User: The target is the ACT domain-containing protein from Demequina.

Target sequence: MSTITQRWFAFIEVEDRSGASAALTGVFSERGVSFGSVSTLDVHDGRGTMSVEFAASERLAQVLVRTLERLAVVVSVALVRADDAGVRAVAVLTGIPSEPEVPAEVSVHRHDDAAGGITMLVGPLPSVSAAVAELRPRGATVQALTVLPPR

Starting minibinder: SSTLFFIHISPAEDDPNGFKVVIIKMEEDGDTIKFKGNIFKLKKSFKSLSFKEKLEIAEEAKKKFS

Computed backbone of the complex, before any changes:
């Protein structure tokens, strides 16, 4: 059980200090774990939360979390299985019609800006991923795709 | 209720010496979710950005967000 590789998201709250990115990257690279994706969430008071996707056994994931928690730049770490039913995603798209067809559980938000319209899809990660996969061949440009921290 | 800013900084797809910033404000109140978003493009290589610089860019984007 603990040796089976699974996909994870780590939400890492970090302080604004020189070398923070290198320290985080080093924790993963020393154990041969590469990132799938990285996003920055909520920034305030010189702190930010990073969302990191990676593949590891549960045992290795727990080792990575404990190692991250010992870093001076890390305030906290939250670990979630990528297949957790509560995992929600946000996709930010451009170049699609204002009323795209998406799964019922995916909400669609449109916001105009100086560079044109921005469409945001919010919902369960599998549903948002499926919607993005349908829209890309129809001309959609994926500007960002990330997961939200747990509620 | 809660408010979350999601700020994503990545290479600009059309400029190797540029990067883009995607900012989303998400407000949750019970079952209601409201979103606003914007995308900015800046002339500096993504690979040259330190973590500190990324946080500074994100804080500035958050302050400018209306």

Every structure and binding effect here is predicted by a model, with nothing measured.

The first mutant has I24->V and K62->H. Binder I24 rests on target V92, while binder K62 salt-bridges target D42 and hydrogen-bonds to the V43 backbone. Would it be preferred over the starting design?

Reply: No, the starting design is predicted to bind better and remains the current lead. V24 only grazes target V92 and M120, and H62 finds no steady partner. Either looser packing or the missing charge pair could be responsible.

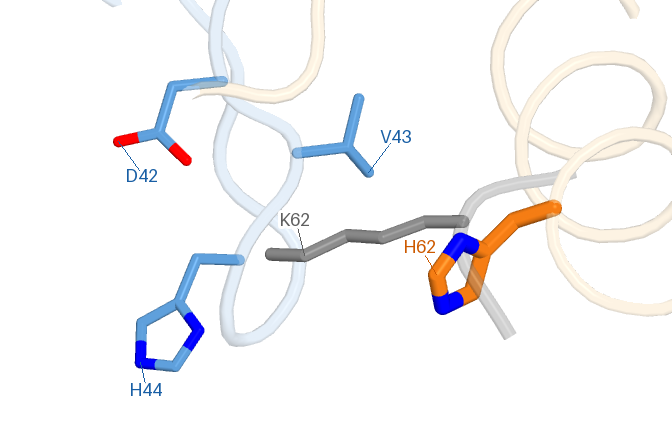
K62->H beside target D42, V43 and H44, with the old side chain gray, the new one orange and target residues blue. Only one of the repeated predictions is pictured each time, with dashes for its possible hydrogen bonds; only those that persist from model to model count as bonds in the text.

User: Binder I39 touches target I118 and Q143, and binder K52 just reaches target D16. Would I39->V with K52->M hurt the binder's grip?

Reply: Yes, it is expected to weaken binding. M52 gains packing and a backbone hydrogen bond with target S21, but V39 loses target I118, and binder M26 leaves target L148. The lost nonpolar contacts may outweigh the gain.

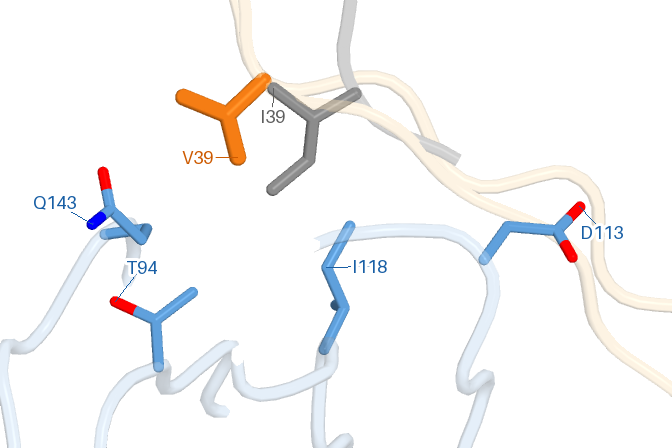
I39->V among target T94, D113, I118 and Q143.

User: At those same positions, what's the binding outcome of I39->M with K52->R?

Reply: A predicted reduction. R52 forms a salt bridge with target D16, while M39 keeps target Q143 but misses I118. That recurring loss suggests I118 matters, though neither mutation is isolated.

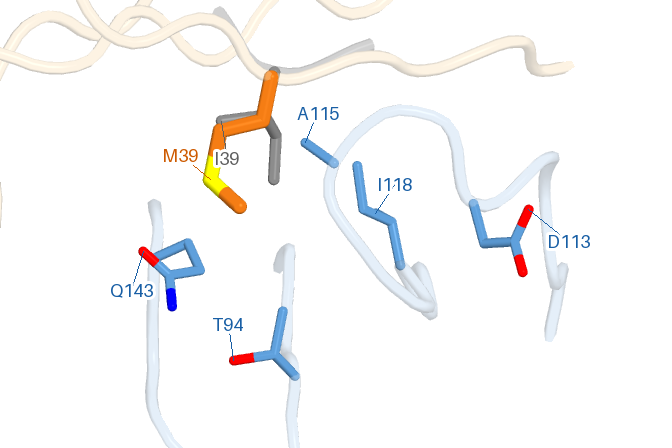
I39->M with target T94, I118 and Q143 nearby.

User: Binder V22 sits against target V92, Q143 and A144. Judge V22->Q, paired with K52->R near target D16: does binding drop?

Reply: Yes, predicted binding drops sharply. The model cannot place this mutant reliably, so there are no new contacts to read. One possibility is that a longer, polar glutamine suits valine's largely nonpolar site poorly.

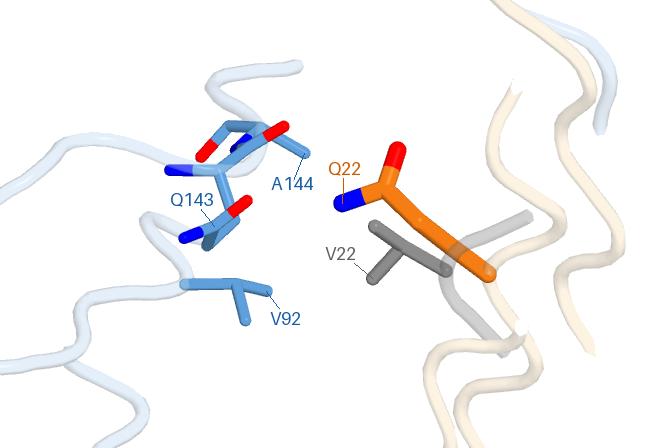
V22->Q overlaid on the current lead's pose, by target V92, Q143 and A144.

User: Binder F35, on the third strand, contacts target H109, M120 and V122. Binder L55, on the helix, contacts target D16 and V43. Would F35->Y with L55->D be preferred over the current lead?

Reply: No, the current lead is computed to bind better. Y35 keeps the same partners, but D55 has no lasting contact. Binder F51 also loses target M50, and binder E59 loses target V43. These helix losses point toward the aspartate, whose charge may be unwelcome near target D16, without clearing the tyrosine.

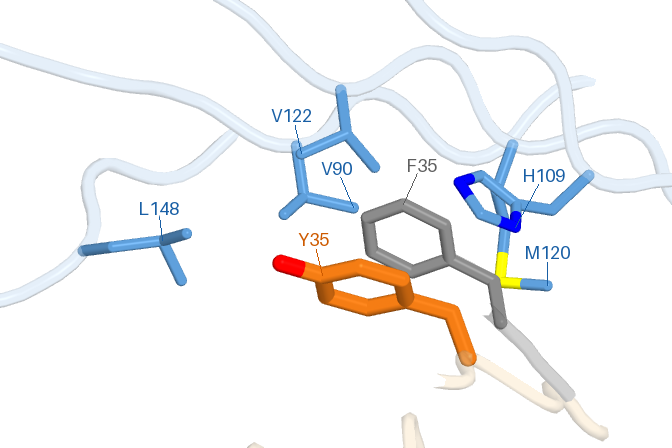
F35->Y facing target V90, H109, M120 and V122.

User: Would V22->Y with K62->A hurt the grip? These replace the valine on target V92, Q143 and A144, and the lysine paired with target D42.

Reply: Yes, modelled binding weakens greatly, and no trustworthy bound arrangement emerges. Alanine cannot make the salt bridge and tyrosine may crowd the valine's site, but their shares of the loss are unknown.

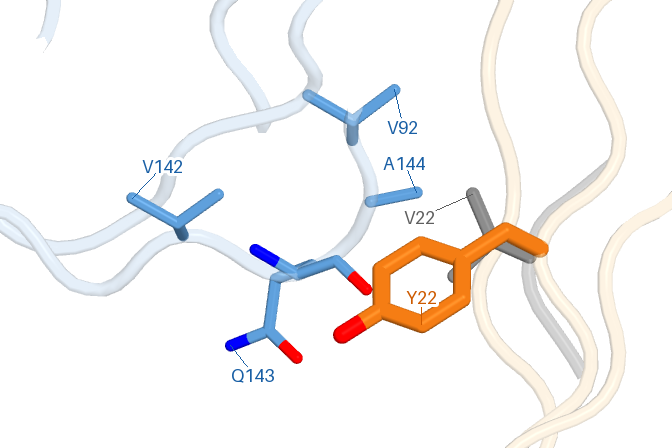
V22->Y superimposed on the current lead's pose, near target V92, V142, Q143 and A144.

User: Binder H8 hydrogen-bonds to target S39 and touches A144. What's the outcome of H8->F together with the same V22->Y?

Reply: A reduction in predicted binding. F8 covers target V92, Q143 and A144, while Y22 lies against I118 and Q143, so tyrosine can be accommodated here. However, the S39 hydrogen bond goes, as do those from binder I7 to target T40 and binder K20 to target Q143. Fitting both rings may disturb the surrounding polar contacts.

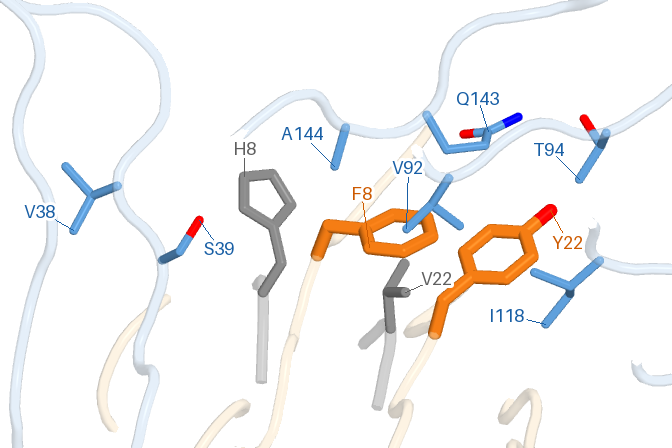
H8->F and V22->Y around target S39, V92, I118, Q143 and A144.

User: Binder I39 lies on target I118 and Q143, and binder K62 holds target D42 and V43. Judge I39->F with K62->R: does binding drop?

Reply: Yes, it drops in the prediction. F39 touches target T94 and I118 but gives up Q143. R62 packs against and hydrogen-bonds to target H44 instead of pairing with D42. Keeping the positive charge apparently does not guarantee the salt bridge, although either mutation could explain the result.

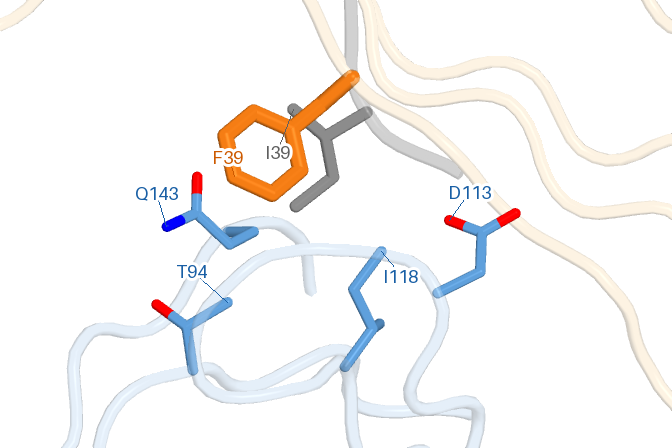
I39->F next to target T94, D113, I118 and Q143.

User: Would F35->M alone be preferred over the current lead? The binder's ring there meets target H109, M120 and V122.

Reply: Yes, it is predicted to bind better, and this mutant becomes the current lead. M35 retains those partners and adds target V90. A flexible nonpolar chain probably follows this surface more closely than a rigid ring does.

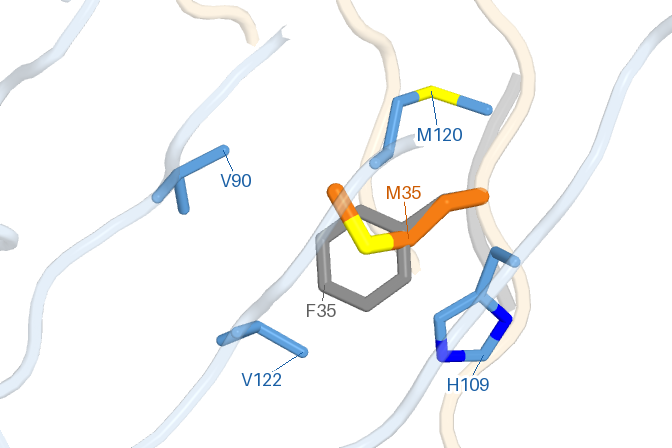
F35->M against target V90, H109, M120 and V122.

User: Binder E28 now salt-bridges target R88, and binder A58 touches target V43 from the helix. Would E28->F with A58->Y hurt the grip?

Reply: Yes, computed binding is far weaker. F28 leans on target R151 with no salt bridge, while Y58 hydrogen-bonds to target D42 and the V43 backbone. Binder I33 loses target V122, and binder M35 loses target V90. The new bonds seem unable to repay the lost charge pair and strand packing.

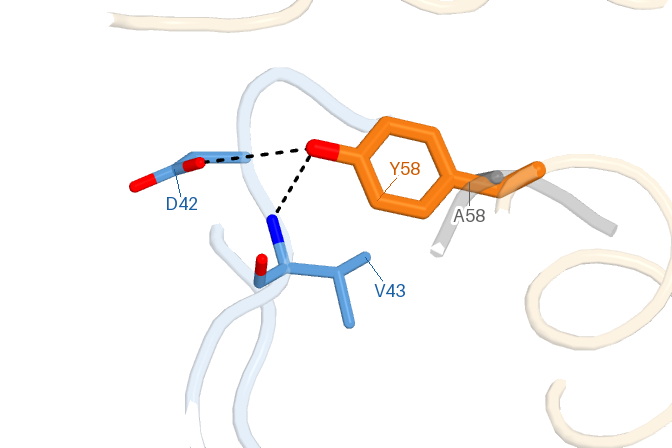
A58->Y alongside target D42 and V43.

User: On the binder's first strand, L4 contacts target D42 and P149, and F5 pairs its backbone with D42. What's the binding outcome of L4->M with F5->A?

Reply: A large predicted reduction. A5 preserves the backbone pairing, M4 keeps only target P149, and binder I33 separates from target V122. These modest changes don't explain so large a loss. Alanine favors strands less than phenylalanine does, which might contribute.

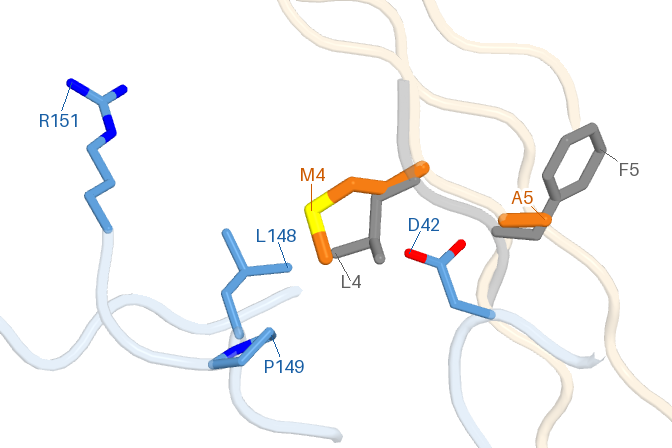
L4->M and F5->A near target D42, L148, P149 and R151.

User: Judge A58->M on its own, replacing the alanine against target V43: does binding drop?

Reply: Yes, it is expected to drop. M58 leaves target V43 and only brushes T40. A small side chain may let the helix sit closer to the target.

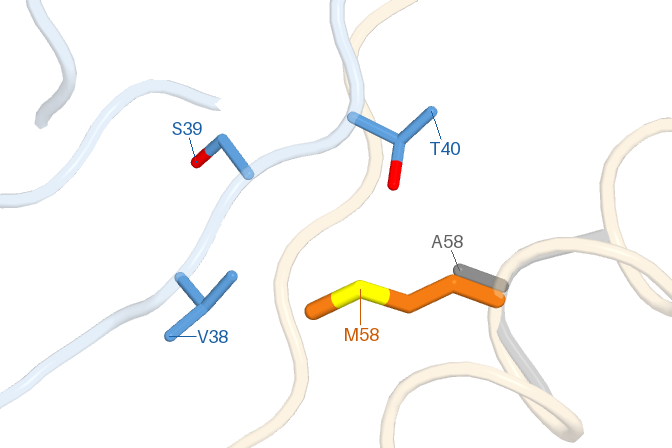
A58->M by target V38, S39 and T40, with the current lead overlaid on the mutant's pose.

User: Binder M35 spans target V90, H109, M120 and V122, and binder E59 touches target V43. Would M35->V with E59->M be preferred over the current lead?

Reply: No, the current lead binds far better in the model. M59 still meets target V43, but V35 loses target V90 and V122. Binder L4 and I33 also lose target P149 and V122, respectively. Valine is plausibly too short, though removing the glutamate may matter too.

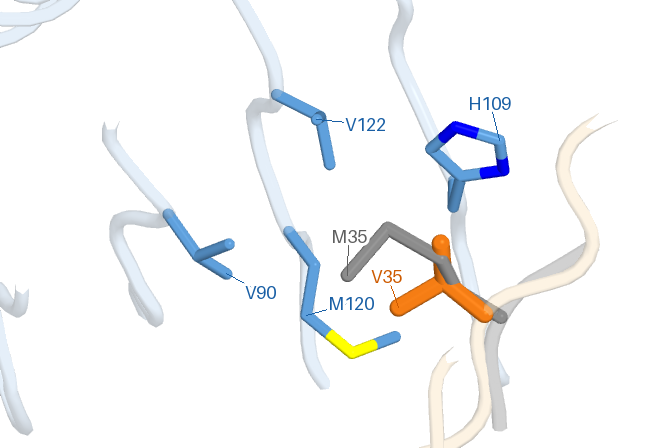
M35->V opposite target V90, H109, M120 and V122.

User: Binder M26 contacts target L148 in the starting design, and binder A58 contacts target V43. Would M26->F with A58->W hurt the grip?

Reply: Yes, it is predicted to weaken binding severely. No dependable pose is found, leaving the cause uncertain. Tryptophan fits the pattern of larger residues faring poorly at binder position 58, but F26 could also be at fault.

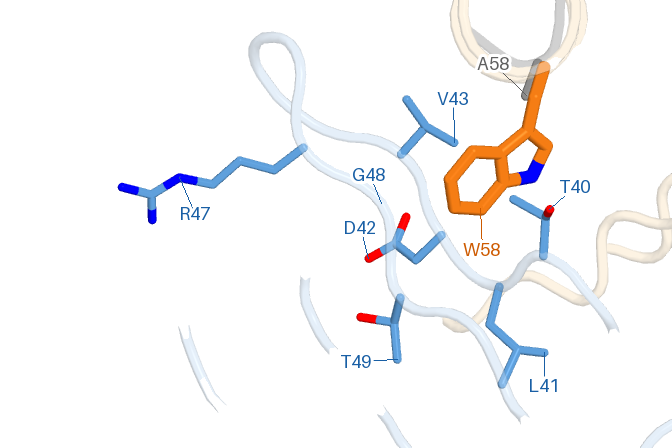
A58->W placed on the current lead's pose, among target T40, L41, D42 and V43.

User: Binder K20, on the second strand, hydrogen-bonds to target Q143. What's the binding outcome of K20->Q?

Reply: A computed reduction. Q20 still hydrogen-bonds to target Q143, so the contacts offer no explanation. Lysine's charge or reach may help in a way they don't show.

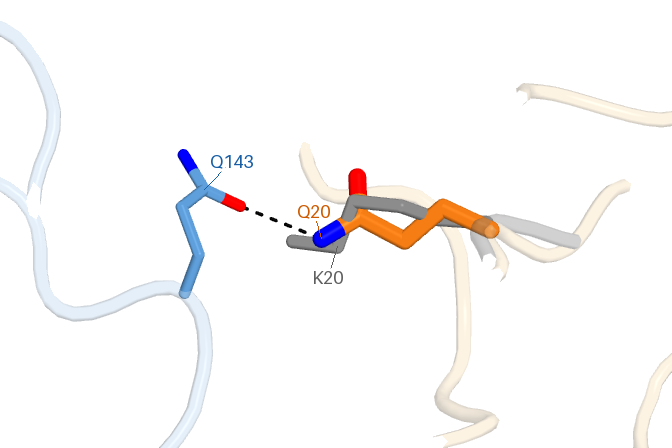
K20->Q beside target Q143.

User: Judge I39->A alone, trimming the binder side chain that meets target I118 and Q143: does binding drop?

Reply: Yes, modelled binding drops. A39 scarcely reaches target I118 and loses Q143. This isolates the position and suggests that isoleucine helps by spanning both partners, which valine, methionine and phenylalanine also fail to do.

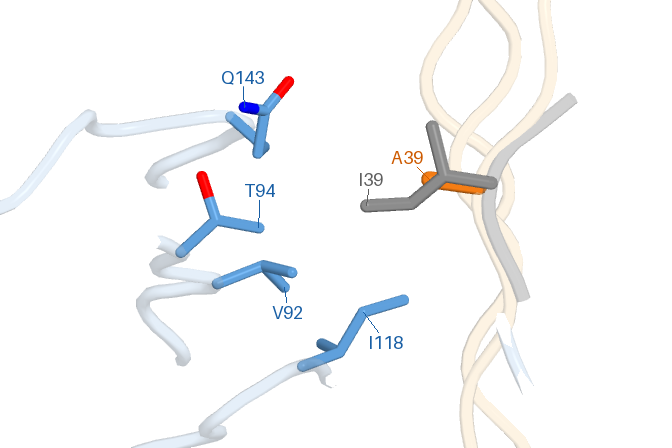
I39->A amid target V92, T94, I118 and Q143.

User: Binder F5 and I7 make backbone-to-backbone hydrogen bonds with target D42 and T40, respectively. Would F5->L with I7->T be preferred over the current lead?

Reply: Yes, it is predicted to bind better and becomes the current lead, carrying M35 along. L5 and T7 keep those bonds, but the binder shifts on the target. Binder T3 gains backbone pairing with target H44, binder L4 meets target L41, and binder H8 hydrogen-bonds to target S37. In exchange, binder I24, M35 and F51 lose target M120, V90 and V14, respectively. The benefit may come from longer strand pairing in the new pose, and neither mutation can be credited alone.

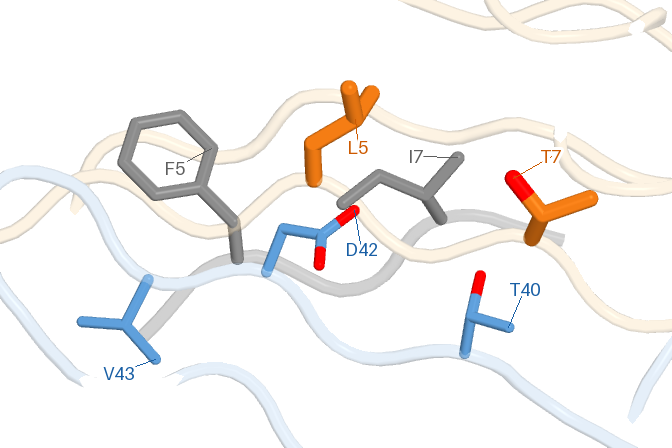
F5->L and I7->T along target T40, D42 and V43.

User: In this pose, binder L55 rests against target S21. Would L55->Q hurt the grip?

Reply: Yes, it is expected to weaken binding greatly. Q55 only skims target R17. Binder M35 regains target V90 and binder F51 meets target S18, but the recently gained contacts of binder T3, L4 and H8 disappear. Leucine may seat the helix in a way that supports the first strand's pairing.

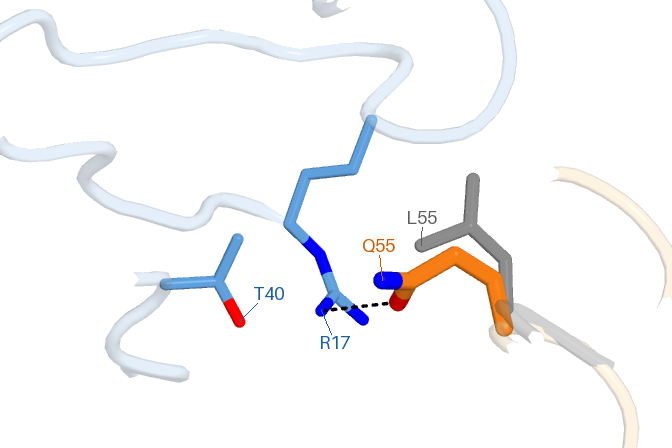
L55->Q near target R17 and T40, with the current lead overlaid on the mutant's pose.

User: Which design is best overall?

Reply: The one carrying F5->L, I7->T and F35->M. It has a confidently modelled interface and is predicted to bind far better than the start.

Final sequence: SSTLLFTHISPAEDDPNGFKVVIIKMEEDGDTIKMKGNIFKLKKSFKSLSFKEKLEIAEEAKKKFS

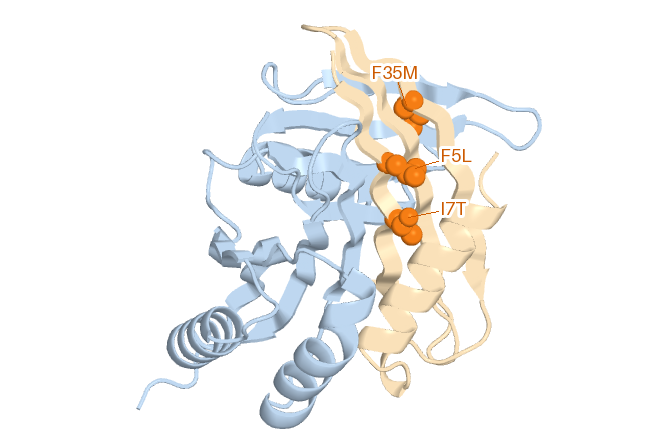
The whole final complex, with the target pale blue, the binder pale orange and side chains changed from the start as orange spheres.

User: What does this target want from a binder?

Reply: The predictions favor an extended strand pairing, with binder T3, L5, T7 and I9 bonded to the backbones of target H44, D42, T40 and V38. Side chains along this strand seem to matter even where the contact is through the backbone.

Beside it, they favor medium-sized nonpolar residues: binder V22 and I24 on target V92, binder I39 across target I118 and Q143, and a flexible binder M35, which ends up on target H111 and M120. On the helix, binder F51 occupies a hydrophobic patch including target L24, F28 and M50, although no mutant tests it. Leucine is preferred at binder position 55 and a small alanine at 58.

The favored design also keeps its charged residues: binder E28 with target R88 and R151, binder K62 with target D42, and binder K20 by target V142 and Q143.

Single mutations argue against shrinking binder I39, enlarging A58, or putting glutamine at 20 or 55. Less certainly, since the evidence comes from paired mutations, the predictions discourage enlarging binder V22, shortening M35, or trading away the salt bridges of E28 and K62.